The target is an ankyrin repeat domain-containing protein from Parelaphostrongylus tenuis.

Target sequence: MTASDLKTQPLRKAAFFNDVQSIAQLIEAGRSLYEQDMHGNTAFLISTMLGHREATALLLAHNAPVKVKNCDGWNPLIEAVSYGDRQIMTEVLRKLKTQSRMGPS

Starting nanobody, numbered sequentially rather than by an antibody scheme: QVQLQESGGGLVQAGGSLRLSCVASGRTFSIDIMVWFRQAPGKERKFVAAIQGGRTRYAESVKGRFTISRDNAKNTVHLQMNSLKPEDTAVYYCHSISSRTGDEYWGKGTQVTVSS

Backbone model:
Amino acid sequence: MTASDLKTQPLRKAAFFNDVQSIAQLIEAGRSLYEQDMHGNTAFLISTMLGHREATALLLAHNAPVKVKNCDGWNPLIEAVSYGDRQIMTEVLRKLKTQSRMGPS
Amino acid sequence: QVQLQESGGGLVQAGGSLRLSCVASGRTFSIDIMVWFRQAPGKERKFVAAIQGGRTRYAESVKGRFTISRDNAKNTVHLQMNSLKPEDTAVYYCHSISSRTGDEYWGKGTQVTVSS
Repeated sequence: MTASDLKTQPLRKAAFFNDVQSIAQLIEAGRSLYEQDMHGNTAFLISTMLGHREATALLLAHNAPVKVKNCDGWNPLIEAVSYGDRQIMTEVLRKLKTQSRMGPS
Repeated sequence: QVQLQESGGGLVQAGGSLRLSCVASGRTFSIDIMVWFRQAPGKERKFVAAIQGGRTRYAESVKGRFTISRDNAKNTVHLQMNSLKPEDTAVYYCHSISSRTGDEYWGKGTQVTVSS
């Protein structure tokens, strides 16, 4: 990923394509995990909605907010459960407990 | 806190149907997702179906055959299982999750046995 790409590509686009390498580079370049599109989707919501397990795991490892909803009220819990991936589900639940004590940001 | 109790399991011939129920009791106001898992002998517990609000999700192996539904007034979730196969033989567990707190609850399970 070029220096120009690091400044212009939204993190949500990398999540949409399950581009784990670009996600890591964008996070290290300081891109916010709270960025939302016009529909309120974060990179984390997009990756979970599309079933992108590697992108979802990476975003969780960097403390992506899990207690989020888009404008339609969608949140990632039912998708995380439906993956059947116990590690992803466990991490989402653990972060729900932690993030609920910190309140919304 | 929250207690989950499954019912409706039993022995059925292949091609048959069963309807499982799971009743939630206790502090149920925080529950917003209900899930069915199943565990075949000697295997890992696997996702079957989930419901959250009006949204449903199904494991690929049960799509078109199983239907999850929820009666919020009775704090009950159902799993209608049609066209049952021997591969559906398992203990079926009800599972609930609070999206606010991440608290999760498990039922004790109900046995479903599908004979060929």

Every structure and outcome here is a computational prediction, and none comes from an experiment.

The first candidate swaps A to V at position 50, I to V at position 51 and S to V at position 98. It ranks worse than the start. Originally, A50 in the binder's CDR2 rests against target I78, while binder I51 and S98 only graze the target. The variant has no reliably predicted pose, so contacts cannot show which swap is responsible.

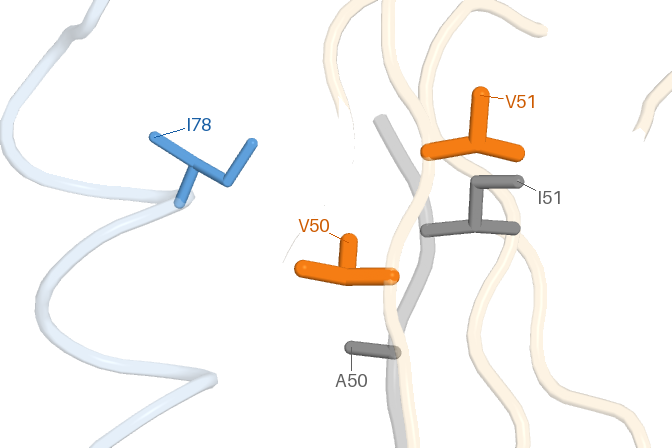
A to V at position 50 and I to V at position 51 near target I78, with old side chains gray, new ones orange and the target blue. These views use one predicted model apiece and draw its polar contacts as dashes; some don't hold up in repeat predictions, and the text doesn't count them.

Next come I to L at position 33, A to G at position 50 and R to D at position 100. This candidate ranks far better and becomes the current lead. In CDR1, L33 keeps the hydrophobic contacts with target L77 and I78, while binder G50 now only brushes I78. In CDR3, D100 gains a backbone hydrogen bond to target K67, a lysine that plausibly prefers an acidic neighbor to an arginine. Binder R55 also gains a salt bridge with target E79 and moves its hydrogen bond from the backbone of target D72 to that of N75. No single swap can claim the whole gain.

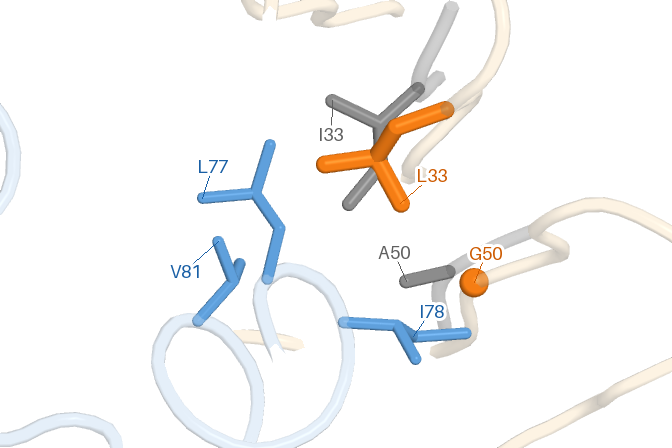
I to L at position 33 and A to G at position 50, with target L77, I78 and V81.

Swapping I to E at position 97 and D to L at position 103 gives a candidate that is far inferior by the score. In the lead's CDR3, I97 nestles against target L77 and L93, and D103 skims target K97. The variant cannot be placed with confidence. Putting a charge against two leucines is a likely cost, though that swap is not isolated.

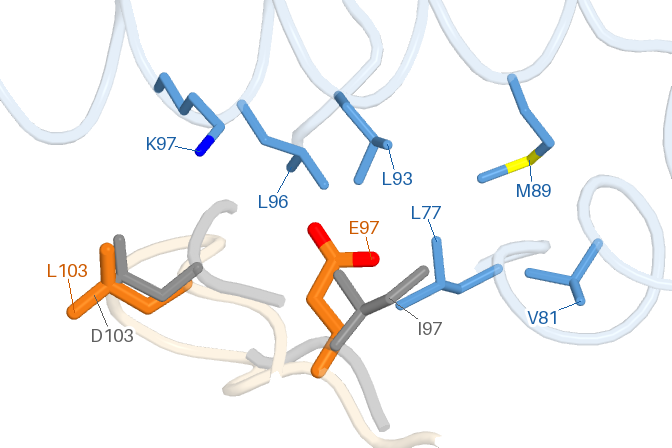
I to E at position 97 and D to L at position 103, laid onto the earlier pose beside target L77, L93 and K97.

A single swap, G to D at position 102, ranks far worse. This CDR3 glycine lies lightly against target L93, L96 and K97, and with aspartate no dependable pose emerges. There may be little room for a side chain beside that helix, or the loop may need glycine's flexibility.

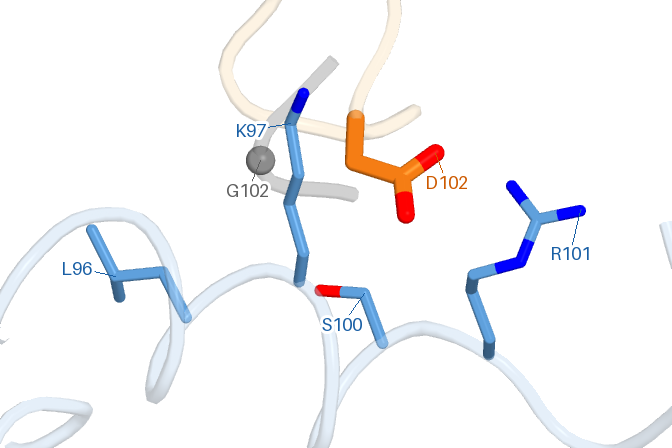
G to D at position 102, near target L96, K97 and R101.

With L to F at position 33 and I to A at position 51, the design is far inferior by the score. Binder F33 keeps target L77 but trades I78 for V81, and binder V35 loses its own contact with V81. Position 51 stays marginal to the interface. The ring may crowd the hydrophobic patch, although the smaller alanine could also unsettle CDR2.

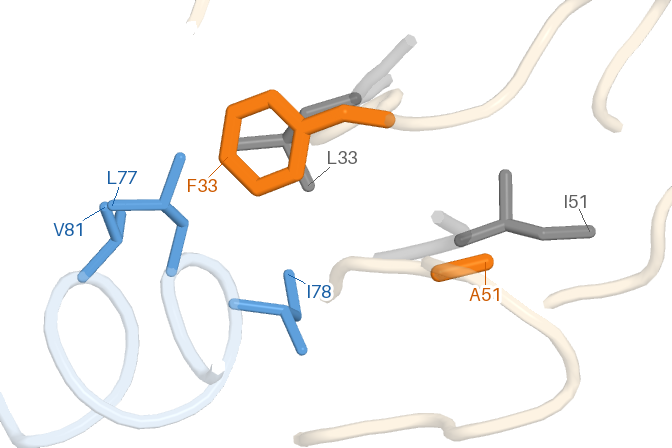
L to F at position 33 and I to A at position 51, with target L77, I78 and V81.

The swap of H to R at position 95 ranks worse. This CDR3 histidine has no consistent target contact, and arginine only just reaches target M89 and L93. Binder L33 picks up target V81 and binder F37 picks up M89, while binder E104 loses L93. A charge at the edge of a nonpolar surface may cost more than the new contacts return.

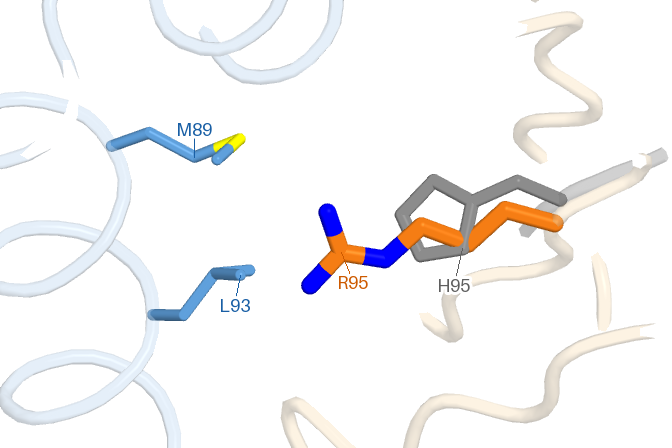
H to R at position 95, beside target M89 and L93.

Another candidate combines Q to H at position 52, S to E at position 99 and D to R at position 100. It ranks far worse, and its placement on the target is uncertain. In the lead, binder Q52 hydrogen bonds to target N75 and the backbone of I78, binder S99 makes only glancing contacts, and binder D100 bonds to target K67. Disturbing either polar anchor could explain the drop.

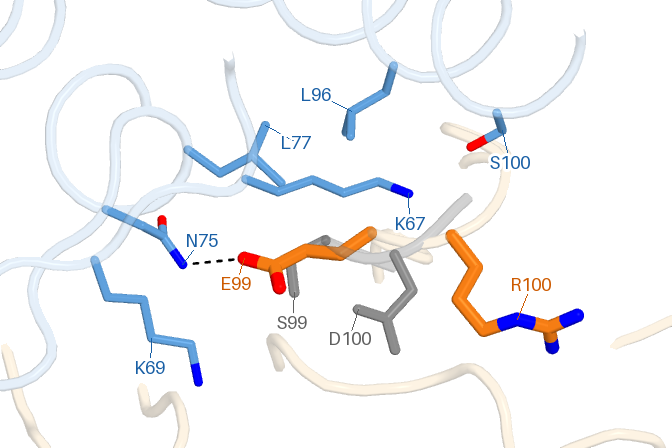
S to E at position 99 and D to R at position 100, near target K67, K69 and N75.

On its own, D to S at position 100 is inferior by the score. The backbone hydrogen bond to target K67 survives, so the contacts do not explain the difference. One reasonable inference is that aspartate's negative charge helps near the lysine even without a direct salt bridge.

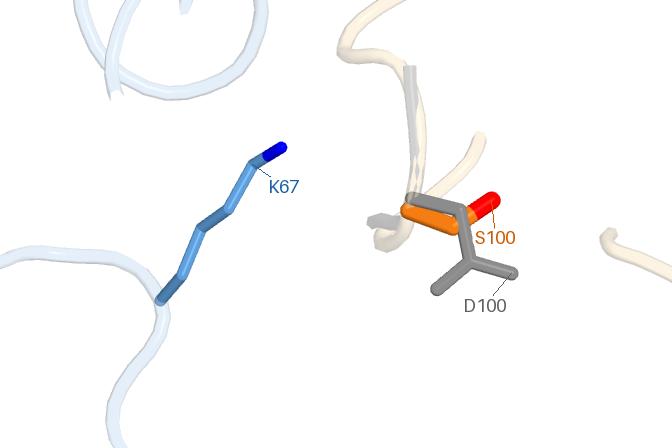
D to S at position 100, next to target K67.

Changing S to H at position 99 makes the design rank far worse. The small CDR3 serine sits just within reach of target K67, L77 and L96, and histidine leaves no trustworthy pose. Its rigid, polar ring may fit this partly hydrophobic spot poorly.

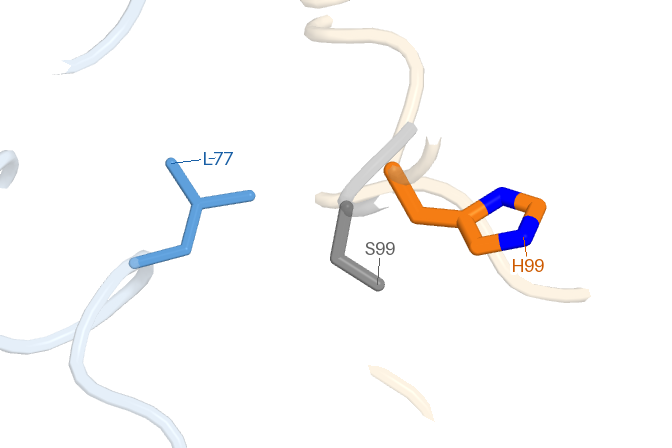
S to H at position 99, with target L77.

Three swaps arrive together: Q to R at position 52, I to F at position 97 and G to S at position 102. The result is far inferior by the score, with no clear binding mode. Each swap enlarges a binder residue that already meets the target, at I78, at L77 and L93, and loosely around L96, respectively. Crowding is plausible but cannot be traced to one site.

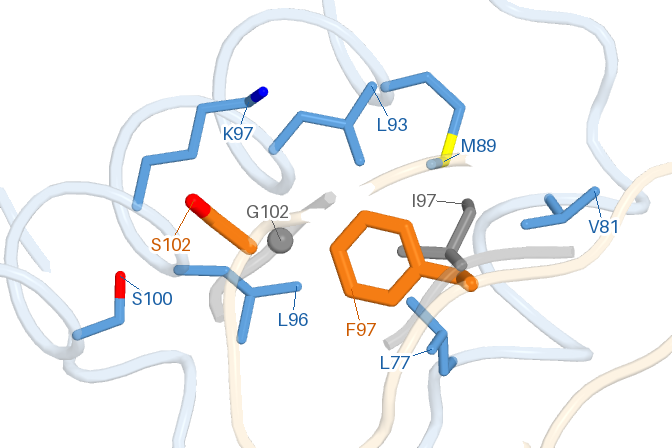
I to F at position 97 and G to S at position 102, laid onto the earlier pose near target L77, L93 and L96.

The candidate with R to Y at position 55 ranks far worse. In CDR2, the arginine lies against target W74, hydrogen bonds to the backbone of N75 and forms a salt bridge with E79. Tyrosine preserves only the W74 contact, and binder D100 also loses its bond to target K67. Arginine's charge and hydrogen bonding appear to supply what an aromatic ring cannot.

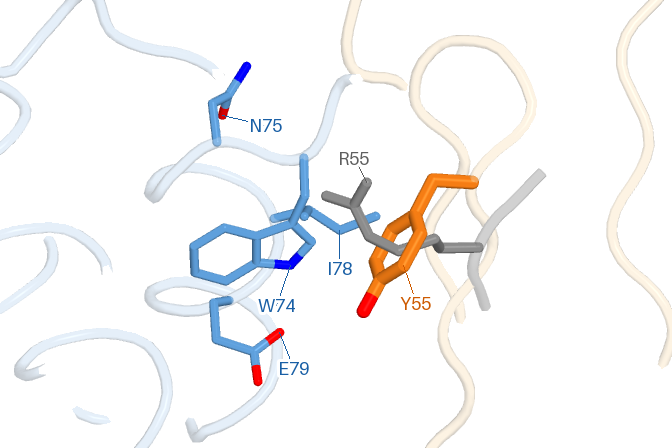
R to Y at position 55, among target W74, N75 and E79.

Swapping I to M at position 97 proves inferior by the score. Methionine holds on to target L93 but exchanges L77 for V81, while binder F37 shifts from target V81 to M89. Hydrophobicity alone seems insufficient here, and isoleucine's branched shape may suit the two leucines better.

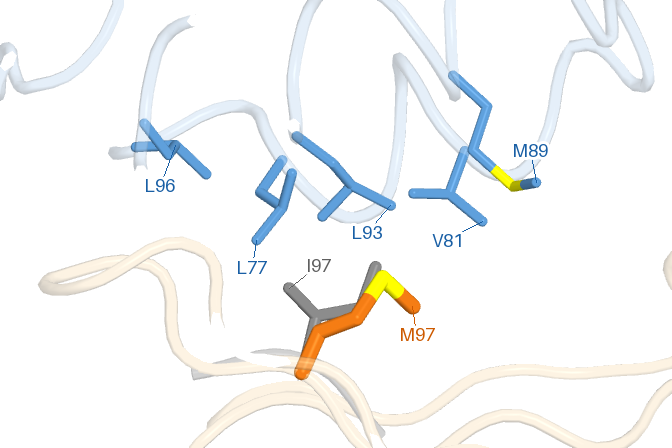
I to M at position 97, with target L77, V81, M89 and L93.

Now S to L at position 99 is paired with E to D at position 104. The candidate ranks better, and both CDR3 swaps pass into the current lead. Binder L99 settles against target K69 and N75, and binder D104 forms a salt bridge with target K97, where glutamate had leaned on L93. Binder L33 gains target V81 and binder F37 gains M89, although binder Q52 loses its hydrogen bond to N75. Fuller packing, the new charge pair or both could be responsible.

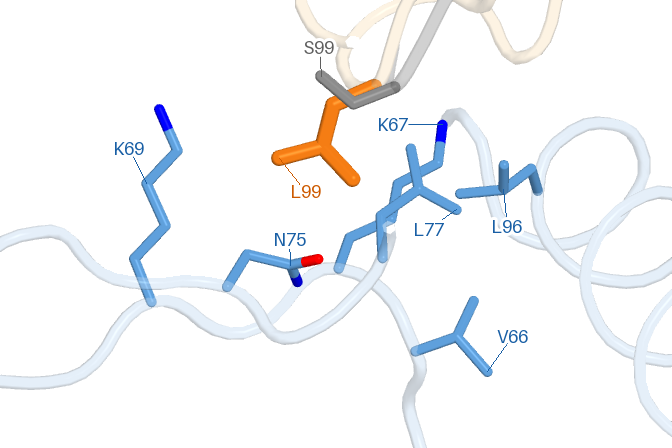
S to L at position 99, near target K67, K69, N75 and L77.

A candidate carrying G to F at position 50, H to L at position 95 and L to Y at position 99 ranks far worse. No convincing pose is predicted. In the lead, binder G50 and H95 only brush target I78 and M89, respectively, while binder L99 lies against K69 and N75. Either new ring could be too bulky, which would agree with the earlier results for valine at 50 and histidine at 99.

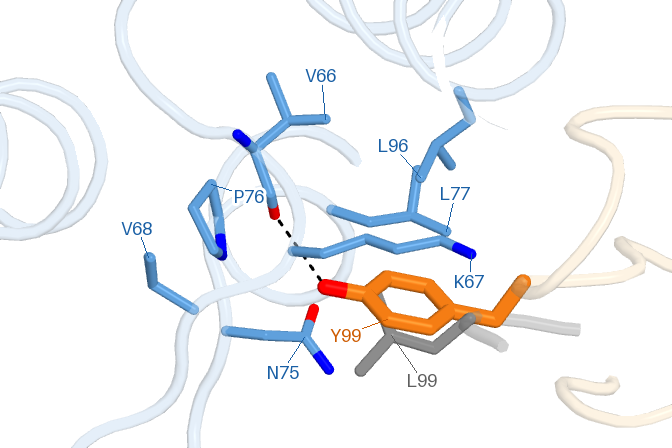
L to Y at position 99, with target K67, N75, P76 and L77.

The swap of F to E at position 29 is superior by the score and joins the current lead. Neither residue at this CDR1 position makes a lasting contact with the target, so the interface does not explain the gain. An effect on the loop's shape or the binder's overall charge is possible.

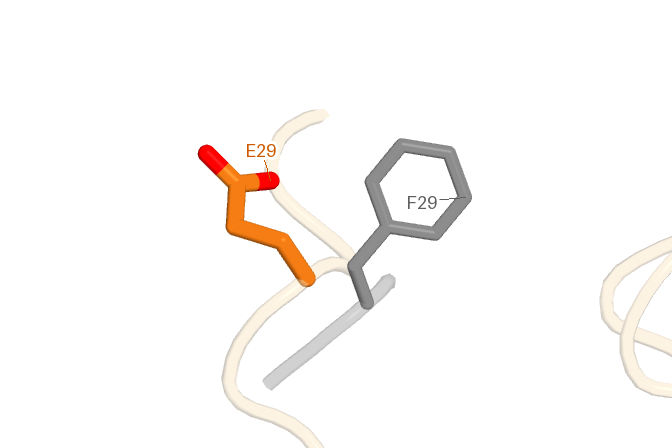
F to E at position 29, with no target residue close enough to draw.

With Q to F at position 52, the design ranks worse. Glutamine both touches target I78 and hydrogen bonds to its backbone. Phenylalanine spreads over target N75, L77 and I78 but cannot make that bond, which suggests that a well-placed polar group is worth more here than broader contact.

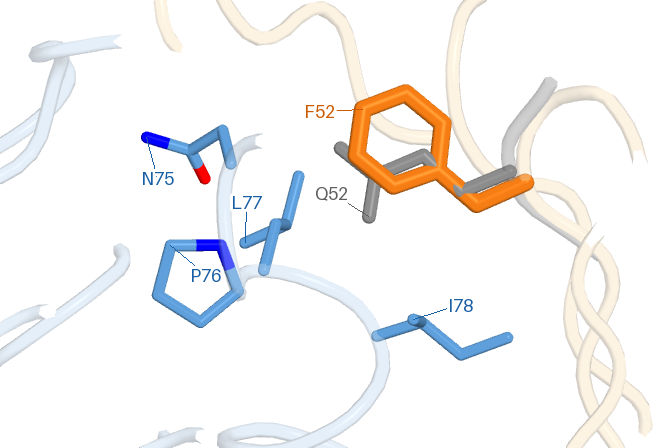
Q to F at position 52, against target N75, L77 and I78.

Combining Q to Y at position 52 with D to Y at position 103 is far inferior by the score. Binder Y52 meets target N75 and I78 without the backbone hydrogen bond, and binder Y103 rests on target K97. Binder R55 moves its hydrogen bond from target N75 back to D72, and binder D104 adds a contact with L93. The salt bridges from binder R55 to target E79 and from binder E44 to target R86 both disappear. The rings seem to add packing at the expense of the polar network.

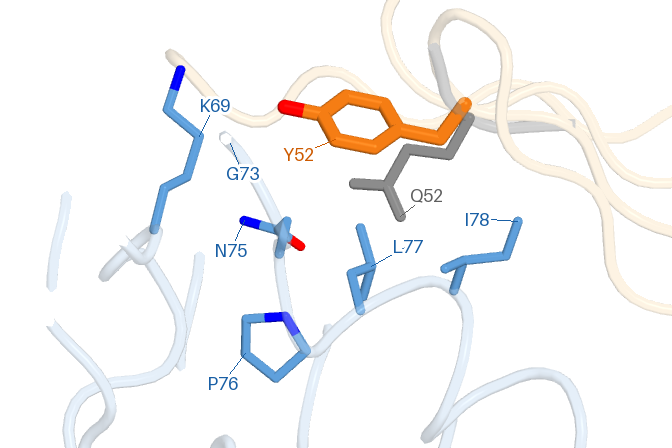
Q to Y at position 52, near target N75, L77 and I78.

The best design overall is the lead that emerged with F to E at position 29. It also carries I to L at position 33, A to G at position 50, S to L at position 99, R to D at position 100 and E to D at position 104. It ranks far better than the start, and its interface is predicted with confidence.

Final sequence: QVQLQESGGGLVQAGGSLRLSCVASGRTESIDLMVWFRQAPGKERKFVAGIQGGRTRYAESVKGRFTISRDNAKNTVHLQMNSLKPEDTAVYYCHSISLDTGDDYWGKGTQVTVSS

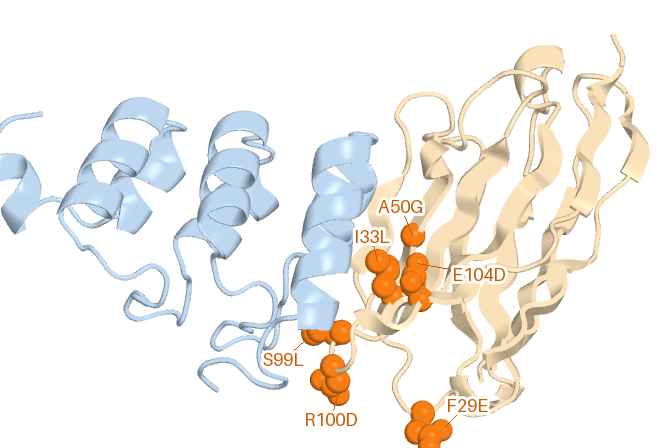
The whole final complex, with the target pale blue, the binder pale orange and side chains that differ from the start as orange spheres.

Against this target, the predictions favor a closely fitted hydrophobic center. Binder L33, V35 and I97, with framework residues F37 and F47, cover the helical surface formed by target L77, I78, V81, M89 and L93. Branched aliphatic side chains fare best at 33 and 97, and the best design has another at 99, against target N75. It keeps glycine at 50 and at 102, where a backbone hydrogen bond reaches target K97.

Around that center, the predictions favor matched polar partners: binder Q52 for the backbone of target I78, binder R55 for target W74, N75 and E79, and aspartate at binder position 100 near target K67. Salt bridges from binder R57, E44 and D104 to target E79, R86 and K97, respectively, complete the rim, though none of those positions is varied alone.

The changes to avoid are those that replace a hydrogen bond or salt bridge with an aromatic ring at 52 or 55, bring charge toward the hydrophobic center at 95 or 97, or add bulk at 50 or 102. Rings at 33, 97 and 99 also appear only in candidates that rank far worse. Several of these warnings rest on combined swaps, but together they suggest that predicted binding depends more on fit and polar pairing than on larger side chains.